User: An aspartate juts from a helix of my target, a DUF2190 family protein, with an alanine on either side. How does this 78-residue minibinder meet that site?

Target: MKNYIQPGNEIAWTNEDVTDAVAVASGDGVVAGSLFGVANGDIAVGDEGTLSLIGVFELAKVSAQAWTFGQKIYWVAADAEATSTAGSNKLIGVAVEAADNPSATGKVRLSAAFTV

Starting binder: SPIYANLSVAGVLAIIDIIKAFLRIAEAMGERARRNRRIQRTLRFYLRIVDFLIARNSGVIRRKLLIVRRRIRRQLNQ

Co-folded model of the target and the binder:
Amino acid sequence: MKNYIQPGNEIAWTNEDVTDAVAVASGDGVVAGSLFGVANGDIAVGDEGTLSLIGVFELAKVSAQAWTFGQKIYWVAADAEATSTAGSNKLIGVAVEAADNPSATGKVRLSAAFTV
Amino acid sequence: SPIYANLSVAGVLAIIDIIKAFLRIAEAMGERARRNRRIQRTLRFYLRIVDFLIARNSGVIRRKLLIVRRRIRRQLNQ
Repeated sequence: MKNYIQPGNEIAWTNEDVTDAVAVASGDGVVAGSLFGVANGDIAVGDEGTLSLIGVFELAKVSAQAWTFGQKIYWVAADAEATSTAGSNKLIGVAVEAADNPSATGKVRLSAAFTV
Repeated sequence: SPIYANLSVAGVLAIIDIIKAFLRIAEAMGERARRNRRIQRTLRFYLRIVDFLIARNSGVIRRKLLIVRRRIRRQLNQ
């Protein structure tokens, strides 16, 4: 095979396209075009880092919202939080554990696909 | 100590939700929010609460507070 590059579980991403110059912390969700990933480490503005596109992650969630196993999970960019509310939010994966109302976090298996 | 000094995790989340609801209103007003004295005073009050809670929380709760603080600062005159 001559066109294989890498497994695709993780990608390089440069934190340079943000007009508000926001540093990314390890474990933060990041929308990169049609991709959603989780930063593997801290990524300062202007730096290149790594996003995980596949896996189960504990993400900050909308607090006043219970989740059920297998529920579709979306991303609220303004709050940097996962939600079960679709609205205009991009799909990022599914809940792999129930979460209480209220609760601070939830466990999400990333879709490993594009988000719209 | 301020009244919010001994809040449970649920209490901190509730305060975050209240502040986020206010931020949605202020953000919807655009530049008019920056000229509104009551909004600016309320934002400064919330900033004090958020800073206090940041110092007393860690992990995901602290990260939620940091994001809320950033949104407050973007709406302030300064």

Model: All structures and outcomes here are computed predictions, untested by experiment. That aspartate is the target's Asp79. From binder helix 1, Lys20 forms salt bridges with it and with target Glu81, while Leu13 and Asp17 meet target Ser63. On binder helix 4, Arg63, Lys64, Arg71 and Arg74 pair with target Asp28, Glu81, Asp79 and Asp20, respectively. Each trial is compared with the parent, meaning the best design so far.

User: Does Val60Leu/Arg63Tyr hurt binding?

Model: Yes, it is predicted to hurt. In the parent, Val60 rests against target Ala60, Ala104 and Thr105, and Arg63 pairs with target Asp28. The variant cannot be placed reliably. Tyrosine gives up the positive charge and leucine may crowd its patch, so either could be responsible.

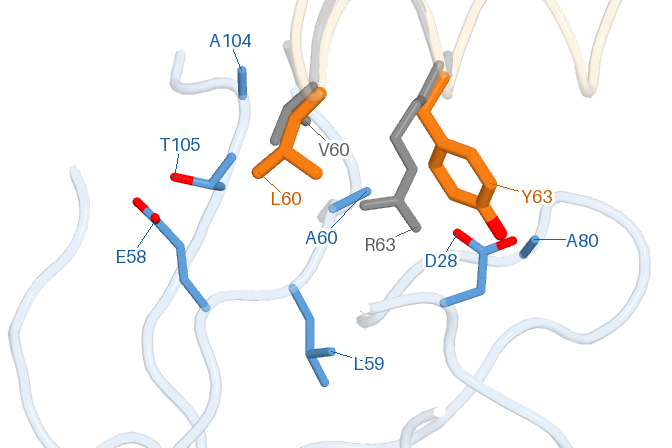
Val60Leu/Arg63Tyr, with old side chains gray, new ones orange and target residues blue, including Asp28, Ala60, Ala104 and Thr105. Throughout, dashed lines are the polar contacts of just the one model drawn; the discussion ignores those that don't recur across predictions.

User: Could Asp17Glu/Arg63Glu weaken the interaction?

Model: Yes, it is expected to weaken it, and the binder's position becomes uncertain. Lengthening Asp17 may disturb its hydrogen bond to target Ser63, while Glu63 would face target Asp28 with a like charge, plausibly turning attraction into repulsion.

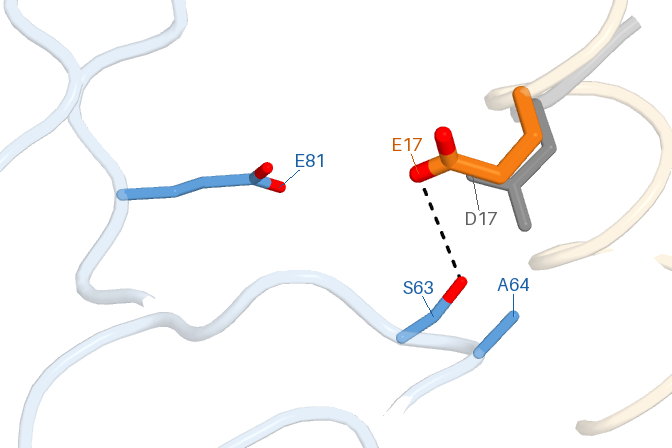
Asp17Glu beside target Ser63, Ala64 and Glu81.

User: If Ile67Val/Val68Gln were adopted, would it be worth keeping?

Model: Yes, predicted binding improves greatly, and this becomes the parent. On helix 4, the smaller Val67 still touches target Asp79, though here it leaves target Ala80. Val68 has no consistent contact, whereas Gln68 hydrogen bonds to that aspartate. Binder Lys64 also gains a hydrogen bond to the backbone of target Ala104. The new bonds are a likely explanation, but the two mutations share the credit.

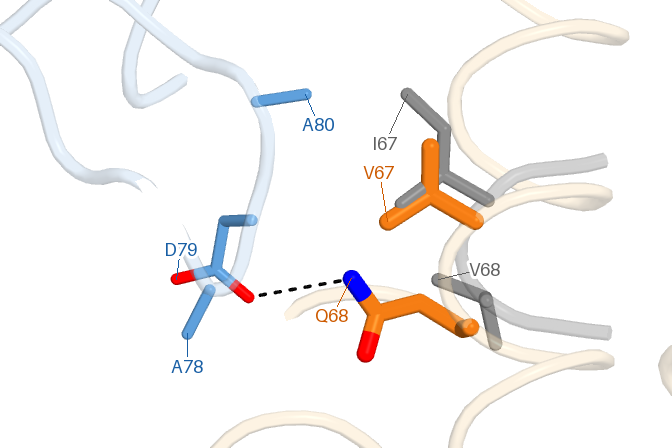
Ile67Val/Val68Gln beside target Ala78, Asp79 and Ala80.

User: Characterise the effect of Asp17Glu/Val67Glu/Arg71Lys.

Model: Very unfavourable: modelled binding suffers badly, with no dependable bound arrangement. Parent Val67 touches target Asp79 and Arg71 forms a salt bridge to it, so Glu67 probably brings two acids together. The shorter Lys71 and longer Glu17 may also contribute.

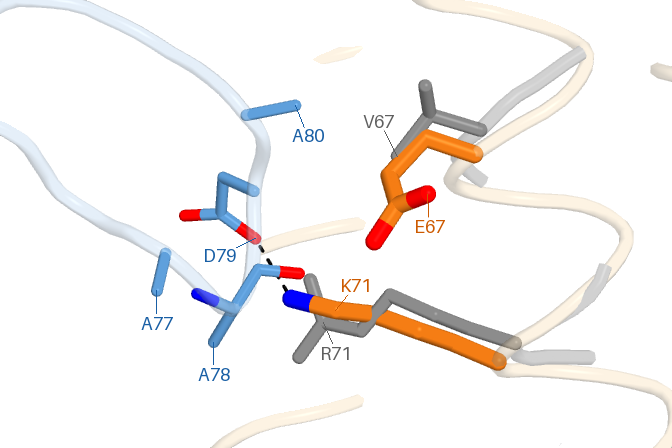
Val67Glu/Arg71Lys with target Ala77, Ala78, Asp79 and Ala80.

User: Does Gln68Lys/Arg70Lys show enhanced affinity over the parent?

Model: No, predicted affinity is much diminished. Lys68 replaces the hydrogen bond to target Asp79 with a salt bridge, and Lys70 preserves the contact with target Val22. At target Ala104, binder Val60 gains contact but Lys64 loses its backbone hydrogen bond. That loss may matter, although the contacts hardly explain so large a decline.

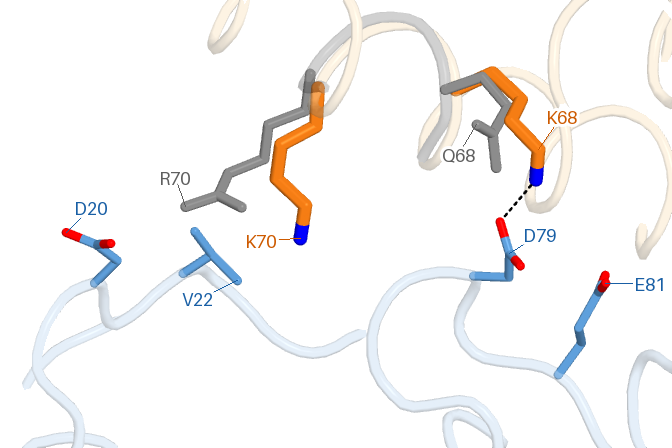
Gln68Lys/Arg70Lys with target Asp20, Val22, Asp79 and Glu81.

User: How would Ile61Val/Lys64Glu/Val67Lys change engagement with the target?

Model: It sharply weakens computed engagement, leaving the docking unresolved. Parent Lys64 bonds to the backbones of target Lys61 and Ala104 and pairs with target Glu81. A glutamate side chain cannot donate hydrogen bonds and would repel that acid, making it a strong suspect. However, Val67's contact with target Asp79 is also at stake, while Ile61 only grazes target Ala104.

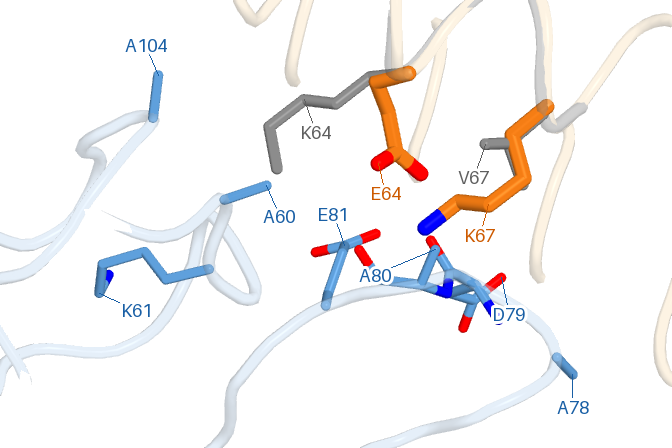
Lys64Glu/Val67Lys, overlaid on the parent's pose, near target Lys61, Asp79, Glu81 and Ala104.

User: Does Ile3Ala/Ala10Val/Arg63Lys hurt binding?

Model: No, it is predicted to help, and all three mutations pass into the new parent. On helix 1, Ala10 scarcely reaches target Pro102, but Val10 sits against it, a sensible pairing of nonpolar surfaces. Lys63 retains the salt bridge to target Asp28, and loop position 3 has no lasting contact either way. The proline contact may explain the gain, though it is not tested alone.

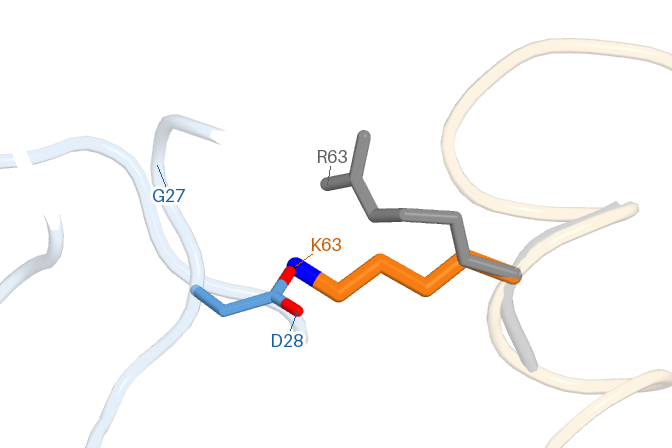
Arg63Lys beside target Gly27 and Asp28.

User: Could Val67Phe/Gln68Ile weaken the interaction?

Model: Yes, the prediction is far weaker binding. Phe67 adds target Ala78 to valine's contacts with target Asp79 and Ala80, and binder Arg71 switches from touching Ala78 to bonding with its backbone. Ile68, however, loses glutamine's hydrogen bond to Asp79. The added contacts apparently fail to compensate, or the ring itself fits poorly.

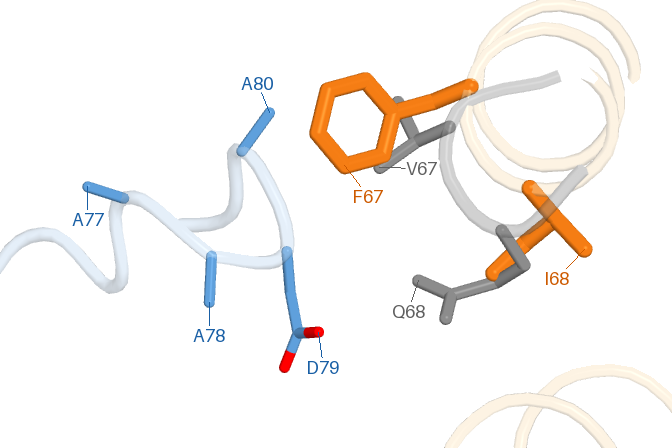
Val67Phe/Gln68Ile with target Ala77, Ala78, Asp79 and Ala80.

User: Would Leu13Asp/Arg71Phe be worth keeping?

Model: No, predicted binding declines steeply, and no trustworthy complex emerges. Parent Leu13 lies against target Ser63 and Ala104, where an aspartate could be costly to shield from water. Phenylalanine, meanwhile, cannot reproduce Arg71's salt bridge to target Asp79.

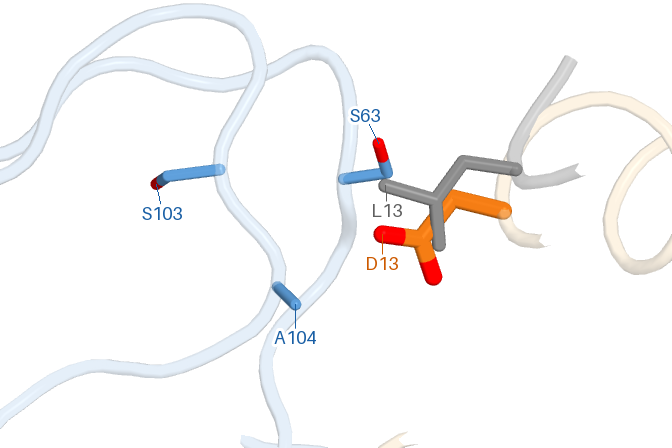
Leu13Asp beside target Ser63, Ser103 and Ala104.

User: Characterise the effect of Val60Tyr/Arg74Tyr.

Model: Strongly unfavourable for modelled binding. Tyr60 keeps valine's contacts with target Ala60 and Thr105 and adds a hydrogen bond to the backbone of target Glu58. Further along helix 4, Arg74's salt bridge to target Asp20 gives way to a glancing touch. The lost charge pair, the bulk at position 60, or both may outweigh the new bond.

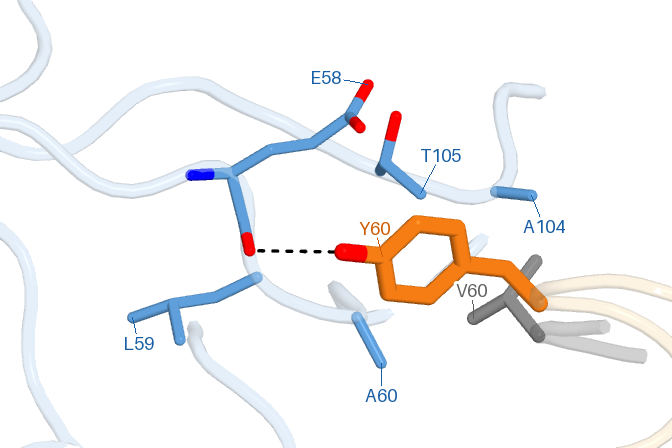
Val60Tyr with target Glu58, Ala60, Ala104 and Thr105.

User: Does Leu13Ile/Lys20Asn show enhanced affinity over the parent?

Model: No, expected affinity is greatly diminished, and where the binder sits is unclear. Asparagine is short and neutral, so it cannot replace Lys20's salt bridge to target Glu81. Isoleucine branches closer to the backbone than Leu13 and may fit differently against target Ser63 and Ala104.

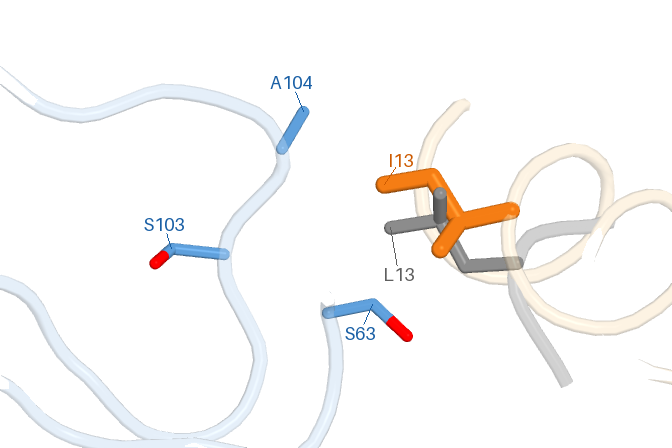
Leu13Ile beside target Ser63, Ser103 and Ala104.

User: How would Gln68Lys/Arg70Val/Arg74Trp change engagement?

Model: It weakens predicted engagement substantially. Lys68 again trades a hydrogen bond for a salt bridge with target Asp79, but Val70 loses target Val22, Trp74 loses target Asp20, and Arg71 comes off target Ala78. The long arginines seem to provide reach and charge that these replacements lack.

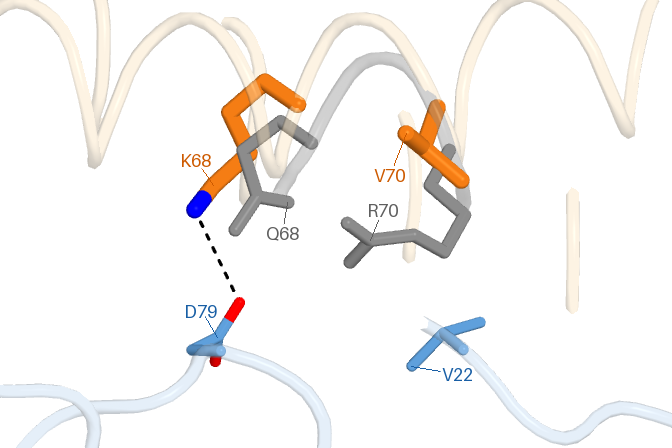
Gln68Lys/Arg70Val with target Val22 and Asp79.

User: Does Lys20Val/Arg70Trp hurt binding?

Model: Yes, computed binding is hurt severely, with no reliable placement. Parent Lys20 lies along target Asp79 and pairs with target Glu81, a role for which valine lacks both length and charge. Tryptophan may also be awkward where Arg70 meets target Val22.

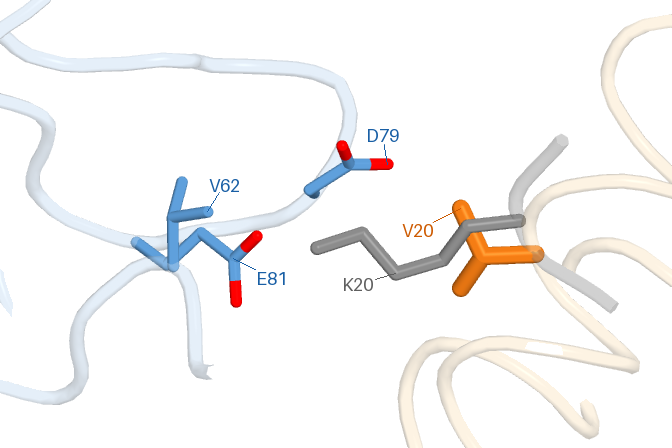
Lys20Val beside target Val62, Asp79 and Glu81.

User: Could Lys20Tyr/Val67Tyr weaken the interaction?

Model: Yes, it is expected to weaken it greatly, and the bound geometry is uncertain. Both parent residues touch target Asp79, so two rings could crowd it. Tyrosine also removes the charge that Lys20 offers target Glu81.

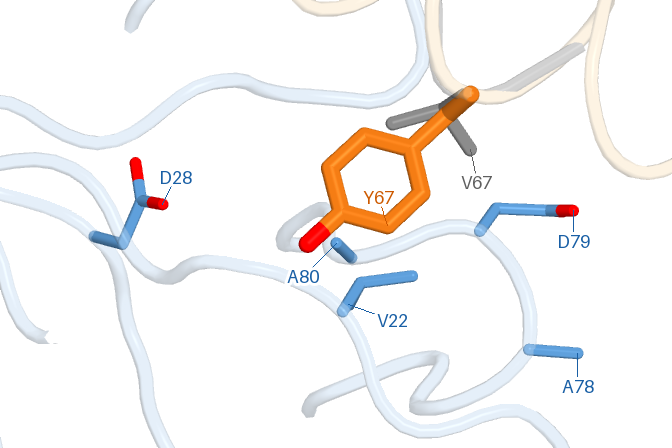
Val67Tyr with target Val22, Asp28, Ala78, Asp79 and Ala80.

User: If Val12Lys/Phe22Ala were adopted, would it be worth keeping?

Model: Yes, predicted binding improves, making this the parent. Neither helix 1 position holds a steady contact with the target before or after, so the contacts do not explain the gain. Both mutations reduce hydrophobicity and might act through the binder's own fold.

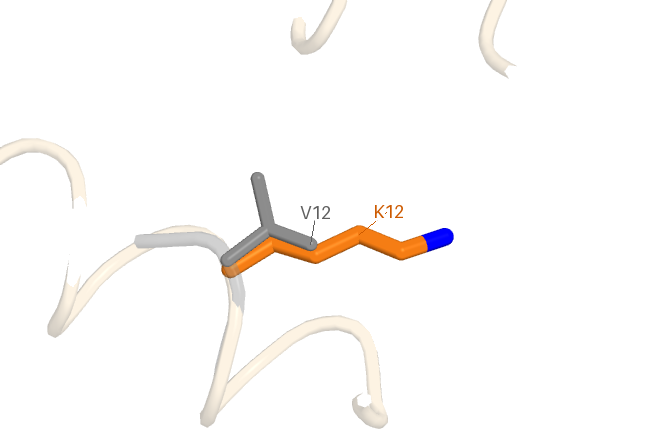
Val12Lys, with no target residue near enough to draw.

User: Characterise the effect of Asp51Glu/Gln68Val.

Model: Unfavourable: modelled binding suffers. Restoring Val68 removes the hydrogen bond to target Asp79. Binder Lys64 also loses its bond to target Ala104, and Val67 leaves target Ala80. Position 51, on helix 3, has no stable contact in either form, which points toward the glutamine without isolating it.

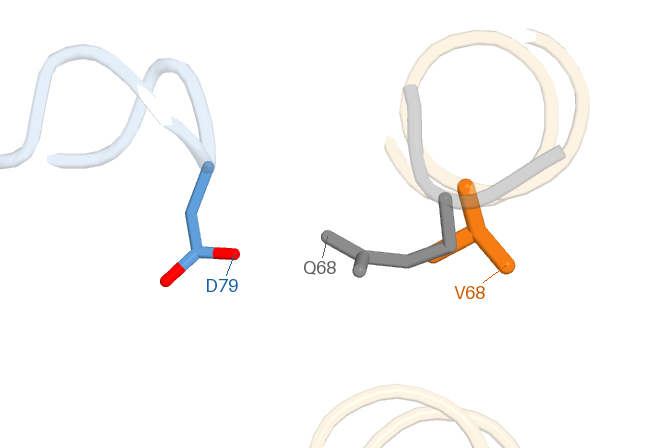
Gln68Val beside target Asp79.

User: Does Val9Thr/Val10Ala/Gln68Ala show enhanced affinity over the parent?

Model: No, predicted affinity is far lower. Ala10 nearly loses valine's contact with target Pro102, and Ala68 cannot hydrogen bond to target Asp79. Again, Lys64 loses its bond to target Ala104 and Val67 its contact with target Ala80. Position 9 stays without a regular partner. Loosening both helices at once may account for the size of the drop.

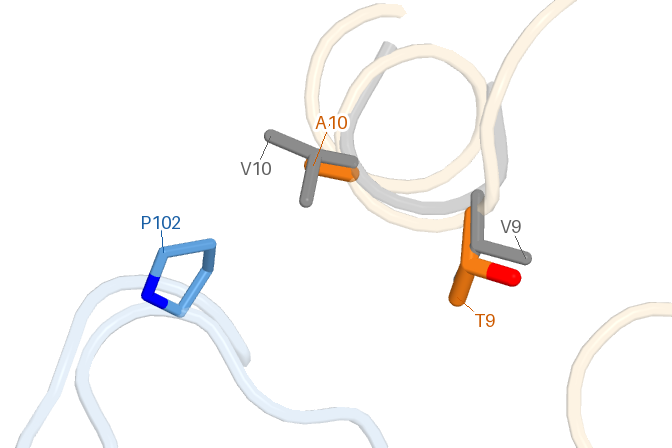
Val9Thr/Val10Ala with target Pro102.

User: Which design is best overall?

Model: The one carrying Ile3Ala/Ala10Val/Val12Lys/Phe22Ala/Arg63Lys/Ile67Val/Val68Gln. It is predicted to bind far better than the starting binder, and its interface is modelled with confidence.

Its sequence: SPAYANLSVVGKLAIIDIIKAALRIAEAMGERARRNRRIQRTLRFYLRIVDFLIARNSGVIRKKLLVQRRRIRRQLNQ

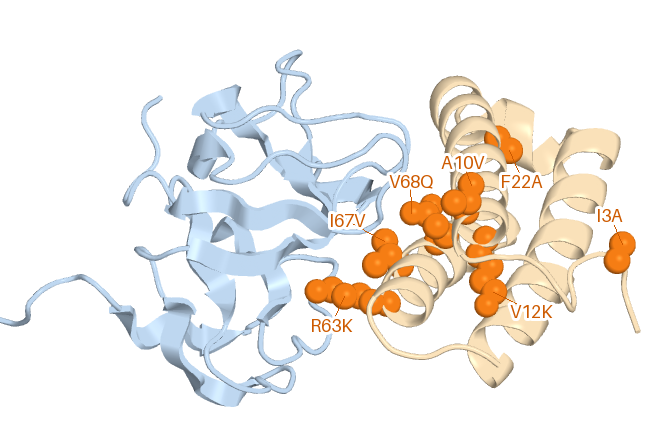
The whole final complex, with the target pale blue, the binder pale orange and side chains that differ from the start as orange spheres.

User: What does this target want from a binder?

Model: The predictions favour long, positive side chains facing its acids: binder Lys20 and Lys64 at target Glu81, Arg71 at target Asp79, and lysine or arginine at position 63 for target Asp28. They also favour neutral Gln68 as a hydrogen bond donor to Asp79, with Lys64 bonding to the backbones of target Lys61 and Ala104, and Asp17 to target Ser63.

For close packing, they favour modest aliphatic residues: Val10 on target Pro102, Leu13 on target Ser63, Ser103 and Ala104, Val60 on target Ala60 and Thr105, and Val67 on target Asp79 and Ala80. Binder Arg70 covers target Val22. Arg74 pairs with target Asp20 in earlier parents, though that pairing is not among the final contacts.

The predictions argue against acids facing the target's acids, aromatic rings along the contact face of helix 4, and replacing binder Lys20 or Gln68, even when position 68 gains a salt bridge. Because every trial combines mutations, these preferences are inferences, best supported where the same pattern recurs.